The target was the endonuclease subunit of the Holliday junction resolvasome RuvABC from Pseudonocardia.

Target sequence: MRVLGIDLSLTRTGVGIIDHAEPQCVARAEIVESSGRRAESLLDRDRRLYRIAAGVLEHATDDTTLVGIEMGVTARVAGGSLWDRAGCWWRIVHALHRRNVRVVSVNPATLKKWATGRGNADKSDVSVAMARLWPDVDSPSNDGWDGLAAASMCAQHLEWPVPSRAHHAESLARVDWLDGRKAS

Starting minibinder sequence: MFDEFRDIVRRLLKKDVKDYSQKEKEKLVVAKGIALGMFAAVEKGQLDEEKVGITKEEYKRLMDKAEELL

Here is the predicted structure of the unmutated complex.
């Protein structure tokens, strides 16, 4: 059984992967890389967003039971990149739902507080906390650590044997895990 | 975010695709993906329909415009 954590970026999407195992789960962090061209056609742009989503979905196995995706809500940002990011984000969510995978969103502030114990922590603080939590995992960027943080929260919610800290429980409880979801 | 999505979709729905600027065409491509994800989440019981910000009719019209463009 597997959980994923996703930190979307149009260039370097972080994917945290945790496979259930006893006495401790196996964790890794992966990056989905992509680059866009300034003169890309509408079709090329649409295809690039789907390629990023497909790269993430390569890590979703048939026994993937829960995915935590960091919510892409940020302060207002000028330009079209916020729209492309939102479009890609929802393409990933759409593809996971088609596979009948439960998807929950994780607020960035909740993720930072879960990782570090502080709501106003920065990305480097999250990276340090995650490297200490998973000393055997190597991540090529902060986005990889954010992905693994989301995956770790999912695994903790499922009560899997993963590392934890006393301060994790409060932030974990703030996520809407959709456990009471309706099939209407 | 949902208010901005709703406003953009409604602006796109007020015009024929043939009259879209390049920026409006780009917004339509992205709005298609957002709408697909949101309505799939509603169907699976993972998002409240009221939070989508557009109706099923607006969704269908948006998909028709995306098919015409692409």
């Amino acid at each position: 059984m597997r959980v994923l954590g996703i930190d979307l970026s149009l260039t370097r999407t972080g994917v945290g992967i945790i496979d259930h195992a006893e006495p401790q789960c196996v964790a890794r962090a992966e990056i989905v890389e992509s680059s866009g061209r300034r003169a890309e056609s509408l079709l090329d742009r649409d295809r690039r967003l789907y390629r990023i989503a497909a790269g993430v979905l390569e890590h979703a196995t048939d026994d993937t039971t829960l995915v935590g995706i960091e919510m892409g809500v940020t302060a207002r940002v000028a330009g079209g990149s916020l729209w492309d990011r939102a479009g890609c984000w929802w393409r990933i969510v759409h593809a996971l739902h088609r596979r009948n995978v439960r998807v929950v969103s994780v607020n960035p502030a909740t993720l930072k507080k879960w990782a570090t114990g502080r709501g106003n922590a920065d990305k480097s603080d999250v990276s340090v906390a995650m490297a200490r939590l998973w000393p055997d995992v190597d991540s090529p960027s902060n986005d990889g650590w954010d992905g693994l943080a989301a995956a770790s929260m999912c695994a903790q919610h499922l009560e899997w044997p993963v590392p934890s800290r006393a301060h994790h429980a409060e932030s974990l409880a703030r996520v809407d895990w959709l456990d009471g979801r309706k099939a209407s | 975010m949902f208010d901005e999505f709703r406003d953009i979709v409604r602006r796109l729905l007020k015009k024929d695709v043939k009259d879209y600027s390049q920026k409006e065409k780009e917004k339509l491509v992205v709005a298609k993906g957002i709408a697909l994800g949101m309505f799939a989440a509603v169907e699976k019981g993972q998002l409240d329909e009221e939070k989508v910000g557009i109706t099923k009719e607006e969704y269908k019209r948006l998909m028709d415009k995306a098919e015409e463009l692409l």

All structures and outcomes described here were predicted by computation, and none was measured in an experiment.

The first mutant carried p.Phe5Lys in helix 1 of the binder, and predicted binding was reduced. Phe5 had rested against the target's Trp83, whereas the lysine version could not be placed reliably on the target. Trading an aromatic ring for a flexible, charged side chain probably removed a useful hydrophobic contact. The starting design was kept.

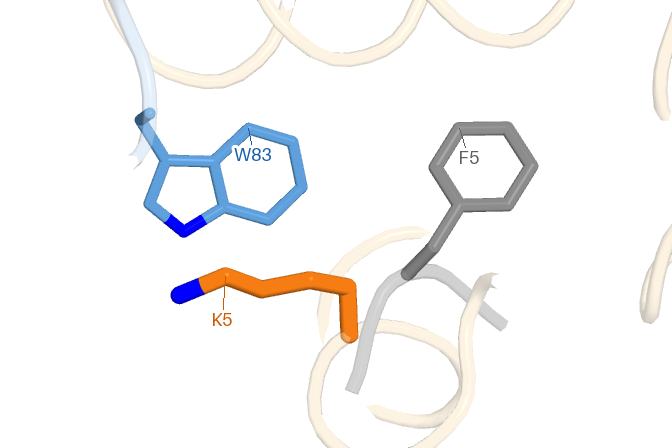
The binder's p.Phe5Lys is overlaid on the earlier pose, with the old side chain in gray, the new one in orange and target Trp83 in blue. Each close-up shows one of several predicted models, with close polar atoms joined by dashes; the description keeps to bonds found in a majority of the models.

Combining p.Glu4Asp, p.Leu36Met, p.Gly37Met and p.Gln46Met was expected to reduce affinity. In binder helix 2, Leu36 had lain against target His94, and Gly37 had grazed Trp90, His94 and His97. Gln46, in the following loop, had hydrogen-bonded to target His97 and the backbone of Val103. Methionine might have forfeited those bonds at position 46 or crowded the interface at 37, but the mutant's pose was uncertain and no replacement could be singled out.

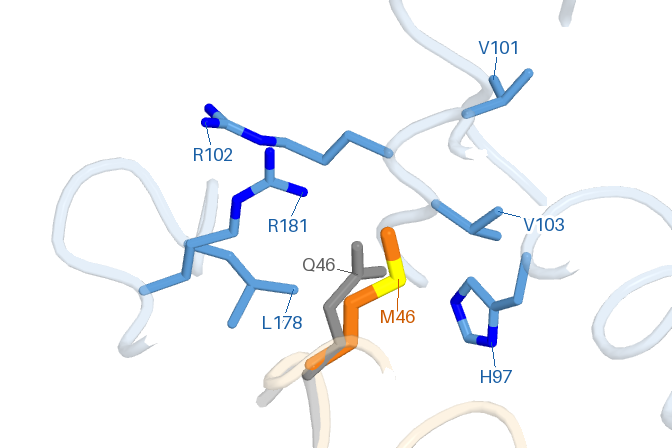
Binder p.Gln46Met is overlaid on the earlier pose beside target His97, Val101, Arg102, Val103, Leu178 and Arg181.

With p.Leu70Phe at the binder's C terminus, predicted binding was essentially unchanged. Leu70 had only brushed the target's Leu42 and Asp46, so it may have had little to lose. No dependable pose showed where the phenylalanine went, and it was not retained.

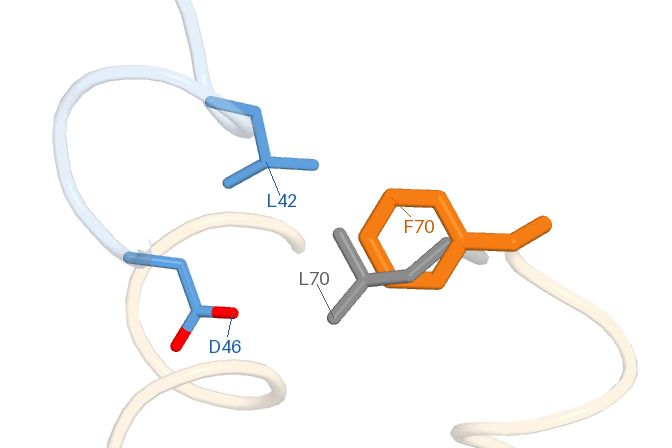
Binder p.Leu70Phe is shown with target Leu42 and Asp46.

The replacement p.Phe39His, in helix 2, left expected affinity about the same. Phe39 had made no consistent contact with the target, which could explain why a more polar ring mattered little, although the mutant's placement was uncertain. The starting sequence remained the best design so far.

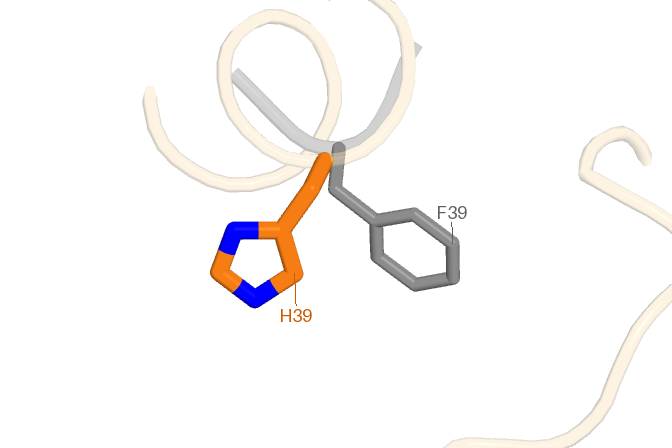
Binder p.Phe39His is shown with no target residue near enough to draw.

Next came p.Val30Pro in helix 2, and the modelled interface improved greatly. Valine had contacted target Trp83 and Asp84, while proline kept only Trp83. Elsewhere, binder Ala40 gained contact with target His97, and binder Leu70 with target Asp46. Other shifts looked less favorable: the binder's Glu26 lost its salt bridge to target Arg45, its Val29 left target Leu42, and its Lys32 approached the similarly charged target Arg91.

Proline lacks a backbone amide hydrogen and often bends a helix, so it may have changed how helix 2 sat along the target. The contacts alone did not account for so large a gain. This mutant became the best design so far.

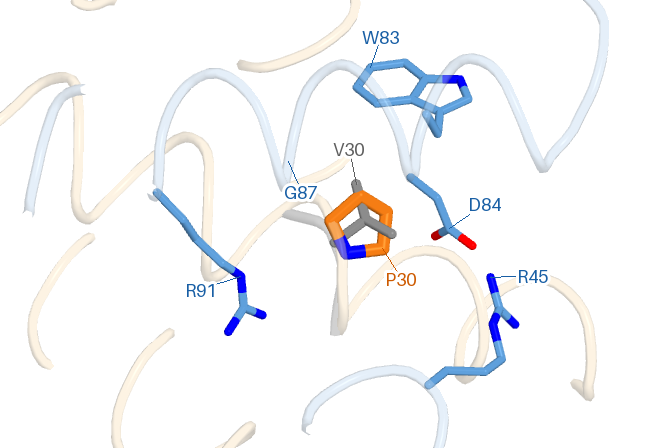
Binder p.Val30Pro is shown among target Arg45, Trp83, Asp84, Gly87 and Arg91.

On that background, p.Phe2Arg, p.Met38Phe, p.Ala40Pro and p.Leu70Val together sharply reduced predicted binding. Binder Met38 had leaned on target Trp90, Ala40 on His94 and His97, and Leu70 on Leu42 and Asp46, while Phe2 had just reached Trp90. A second proline in helix 2 could have distorted the stretch facing the histidines, but with four changes and no trustworthy pose, the cause stayed open.

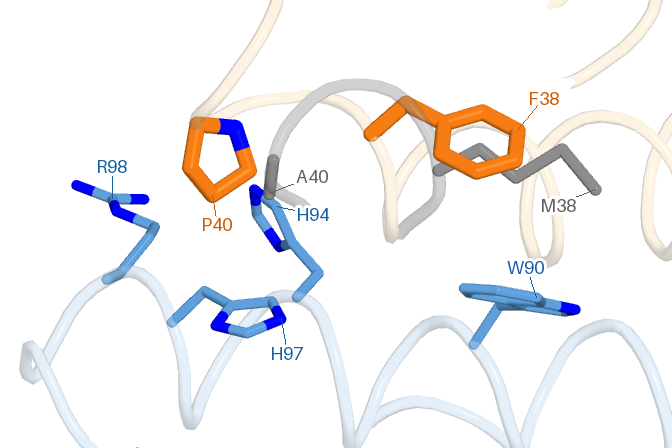
Binder p.Ala40Pro and p.Met38Phe are overlaid on the earlier pose with target Trp90, His94, His97 and Arg98.

Another mutant joined p.Lys27Arg, p.Ala40Arg, p.Gln46Met and p.Leu70Ile, and the modelled interface deteriorated severely. Binder Lys27 had been marginal to target Trp83, but the other three positions had made clear contacts, including the hydrogen bond from Gln46 to the backbone of target Val103. Arginine may have been too bulky for the place Ala40 occupied against target His94 and His97. The complex could not be modelled with confidence, and the effects were not separable.

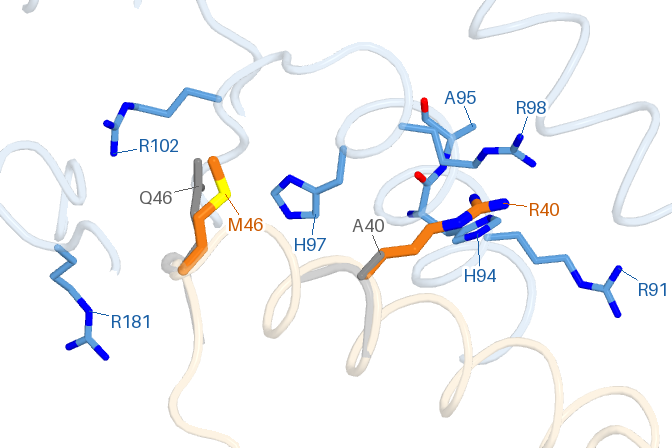
Binder p.Gln46Met and p.Ala40Arg are overlaid on the earlier pose near target residues including His94, His97, Arg98 and Arg102.

The single replacement p.Ile34Tyr in helix 2 was expected to reduce affinity greatly. Tyrosine met the same target residues as isoleucine: Trp83, Ala86 and Trp90. Meanwhile, binder Glu4 moved from target Trp83 to Val77, and the backbone of binder Gly45 gained a hydrogen bond to target Arg181. These contacts did not readily explain the loss. Possibly the long ring and its hydroxyl fitted this hydrophobic patch less well than a compact aliphatic group, since touching the same neighbors does not ensure the same fit.

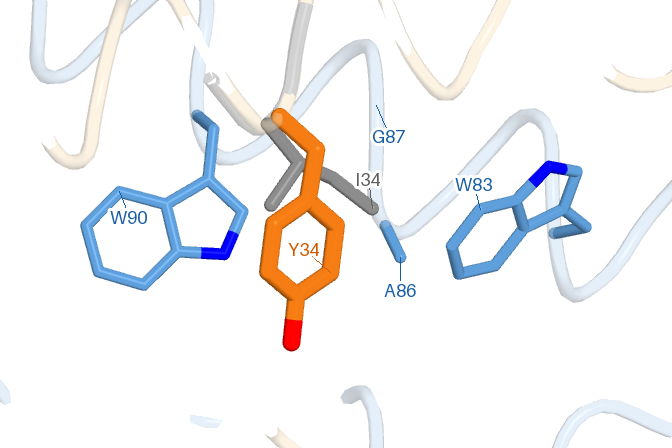
Binder p.Ile34Tyr is shown with target Trp83, Ala86, Gly87 and Trp90.

Further along helix 2, p.Ala40Thr improved predicted binding. Threonine preserved alanine's contacts with target His94 and His97 and added a hydrogen bond to His94, which also gained one from the backbone of binder Leu36. A small side chain with a hydroxyl seemed able to engage the imidazole ring without crowding it. Thr40 was carried forward with Pro30 in the best design so far.

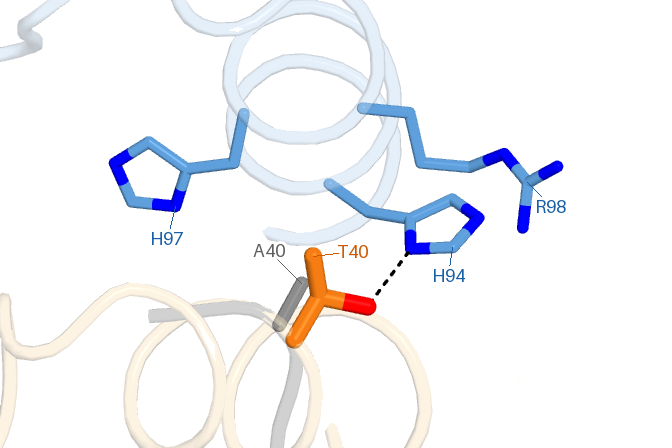
Binder p.Ala40Thr is shown beside target His94, His97 and Arg98.

In the loop after helix 2, p.Asp48Ser made no appreciable difference to predicted binding. Asp48 had formed a salt bridge with target Arg181, and serine had no lasting target contact. The ion pair was apparently dispensable, as can happen when water competes for both charges. Asp48 stayed in the best design so far.

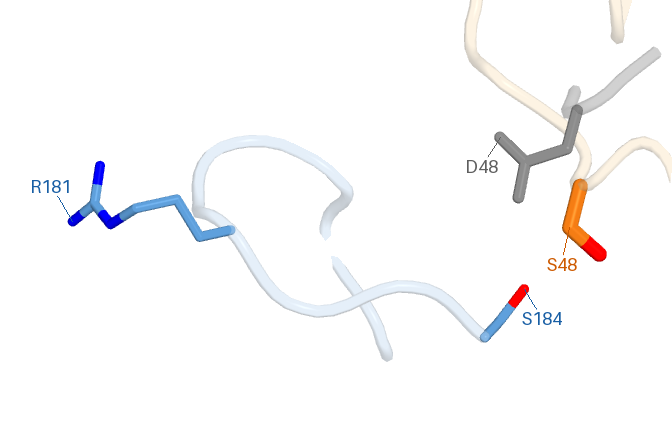
Binder p.Asp48Ser is shown with target Arg181 and Ser184.

After p.Leu62Val in helix 3, expected affinity was much as before. Neither side chain engaged the target steadily. Binder Met1 picked up a contact with target Ala86, and binder Glu26 regained its salt bridge to target Arg45, but these brought no evident benefit and the mutant was set aside.

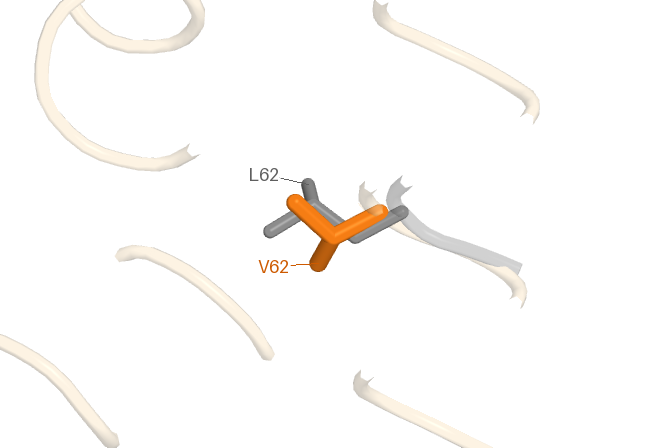
Binder p.Leu62Val is shown without target residues, none being close enough.

The mutant p.Phe2Tyr, in helix 1, also left predicted binding about level and was not adopted. Neither ring had a stable contact with the target, so the added hydroxyl presumably had little to act on. The hydrogen bond between the binder's Leu36 backbone and target His94 disappeared without a clear cost.

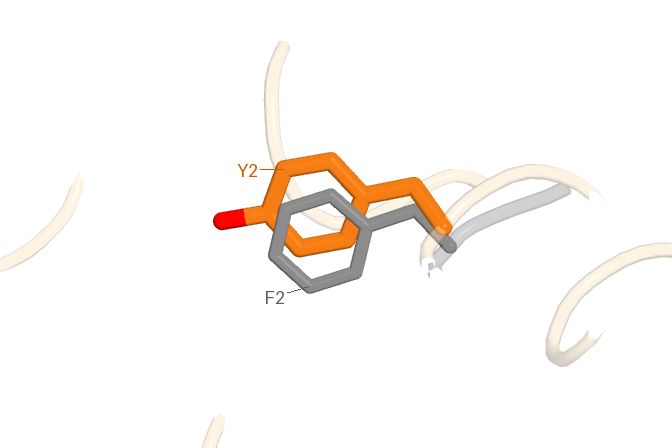
Binder p.Phe2Tyr is shown with no target residue within drawing range.

When p.Pro30His was introduced, the modelled interface deteriorated drastically. Pro30 had sat against target Trp83, and the histidine mutant had no well-defined binding mode. Of the three residues tried here, proline fared best and valine also gave a defined complex. This suggested a preference for a compact nonpolar residue, perhaps with an added benefit from proline's backbone geometry.

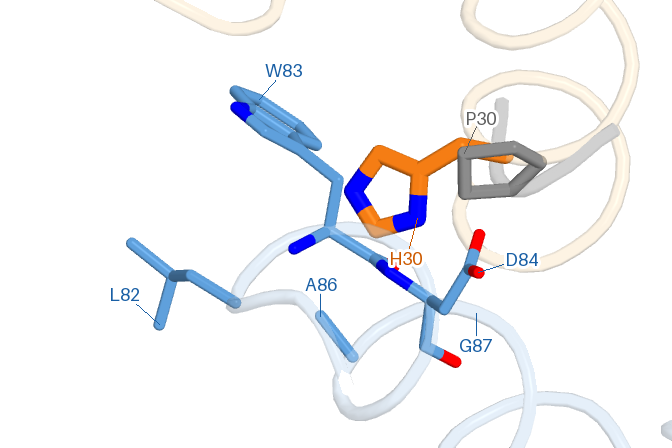
Binder p.Pro30His is overlaid on the earlier pose among target Leu82, Trp83, Asp84, Ala86 and Gly87.

Predicted binding was effectively unchanged by p.Ile8Val in helix 1. Valine, one carbon smaller, still reached target Trp83, so either branched hydrophobic residue appeared adequate. Binder Glu26 paired with target Arg45 and binder Pro30 touched target Asp84, with no net advantage. Ile8 was retained.

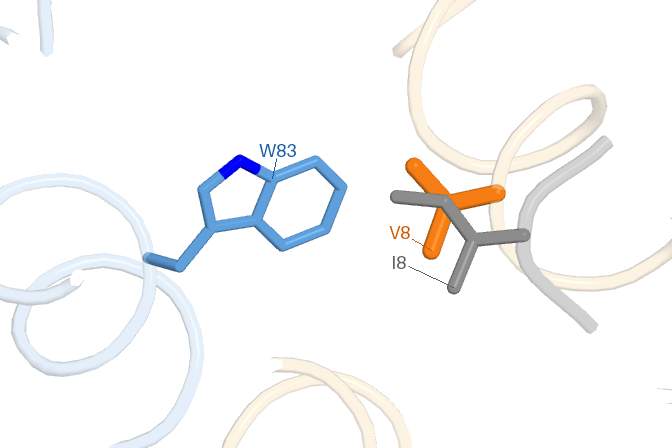
Binder p.Ile8Val is shown next to target Trp83.

The loop replacement p.Leu47Lys strongly reduced predicted binding. Leu47 had made only glancing contact with target Trp90 and Arg181, and lysine made none that persisted, so direct contacts explained little. Leucine may have supported the binder's own loop, or a positive charge may have been unwelcome near Arg181.

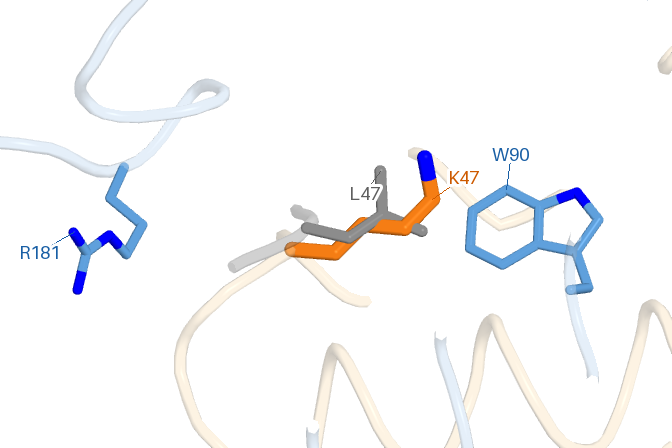
Binder p.Leu47Lys is shown with target Trp90 and Arg181.

A mutant combining p.Phe2Tyr, p.Gln46Tyr, p.Asp48Ser and p.Met63Ile was expected to enhance affinity. In the best design so far, binder Gln46 had contacted only target His97, whereas Tyr46 lay against both His97 and Leu178. Ser48 gave up the salt bridge to target Arg181, and positions 2 and 63 had no regular target contact before or after. Binder Glu26 shifted from target Arg45 to Leu42, which binder Lys25 no longer touched.

The replacements at positions 2 and 48 had each been neutral alone, making an aromatic ring spanning a histidine and a leucine a plausible source of the gain. Tyr46 was never tested alone, however, so Ile63 in helix 3 or a joint effect could not be excluded. All four were carried forward.

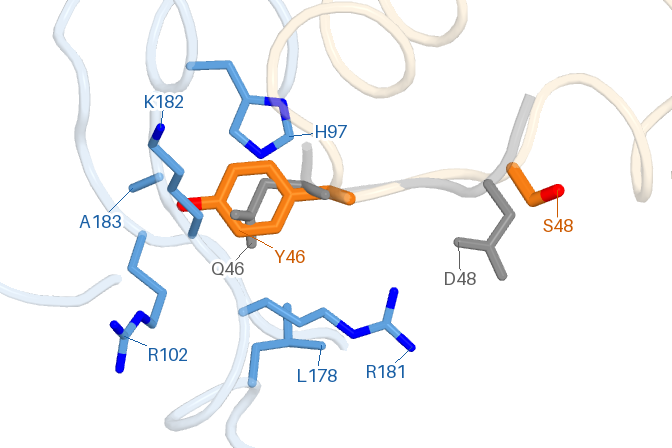
Binder p.Gln46Tyr and p.Asp48Ser are shown with target His97, Arg102, Leu178, Arg181, Lys182 and Ala183.

With p.Glu26Asp, p.Gly33Glu, p.Leu36Thr and p.Tyr46His added together, predicted binding fell steeply. Binder Glu26 had contacted target Leu42, Leu36 had met His94, and Tyr46 had spanned His97 and Leu178, and all three became smaller. Binder Gly33 had skimmed target Gly87, Trp90 and Arg91, where a glutamate might not have had room. No reliable pose emerged to distinguish lost packing from crowding.

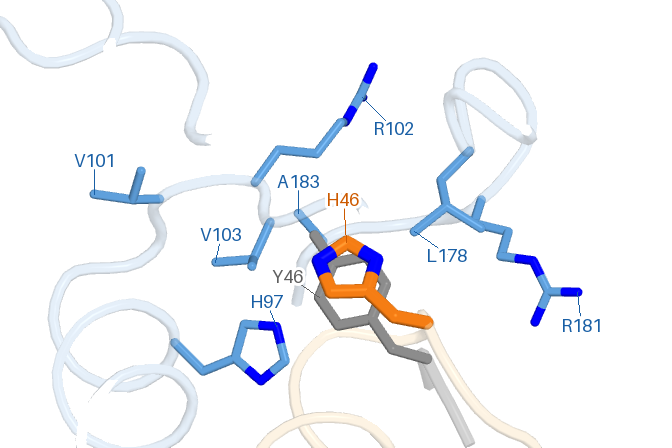
Binder p.Tyr46His is overlaid on the earlier pose near target residues including His97, Val103, Leu178 and Arg181.

The set p.Glu4Lys, p.Phe5Tyr, p.Leu36Tyr and p.Gly37Asn made the modelled interface deteriorate greatly. Binder Phe5 and Leu36 had rested on target Trp83 and His94, respectively, while Glu4 had lightly touched Arg76 and Trp83, and Gly37 had bordered Trp90 and His94. Extra bulk on helix 2 or a lysine near target Arg76 could have been responsible, but the mutant's position was unresolved and no change was isolated.

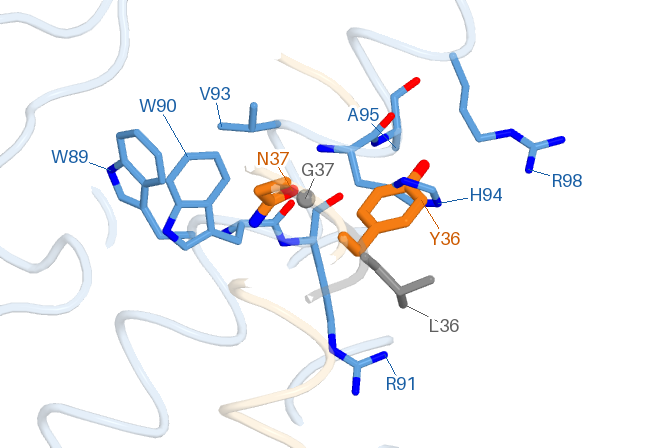
Binder p.Gly37Asn and p.Leu36Tyr are overlaid on the earlier pose near target residues including Trp90, Arg91, Val93 and His94.

The best design overall carried p.Phe2Tyr, p.Val30Pro, p.Ala40Thr, p.Gln46Tyr, p.Asp48Ser and p.Met63Ile. Its predicted binding was greatly improved over the start, and its interface was modelled with confidence.

Final sequence: MYDEFRDIVRRLLKKDVKDYSQKEKEKLVPAKGIALGMFTAVEKGYLSEEKVGITKEEYKRLIDKAEELL

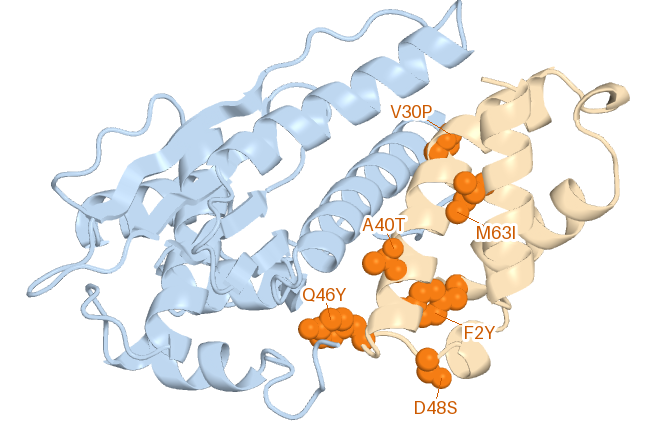
The whole final complex is shown with the target in pale blue, the binder in pale orange and the side chains that differ from the start as orange spheres.

The predictions favored a binder that covered the target's Trp83 and Trp90 with nonpolar side chains. Binder Phe5, Ile8, Pro30 and Ile34 gathered around Trp83, while Ile34 and Met38 met Trp90. Proline was preferred at position 30 and isoleucine over tyrosine at 34, whereas position 8 accepted valine too.

At target His94 and His97, the favored design offered Leu36, a small hydrogen-bonding threonine at 40, and Lys44, which also bonded to target Asn100. An aromatic Tyr46 extended this patch to target Leu178, though its own contribution remained an inference. At the other end, binder Glu26, Val29, Leu69 and Leu70 surrounded target Leu42, and binder Lys32 formed a salt bridge with target Asp46.

The predictions argued against lysine at binder positions 5 and 47, histidine at 30 and tyrosine at 34. Less directly, the combined mutants cautioned against enlarging Gly33 or Gly37 and against proline or arginine at 40. Salt bridges to target Arg45 and Arg181 could come or go with little change in predicted binding, so a close fit of helix 2 against the tryptophans and histidines appeared to matter more.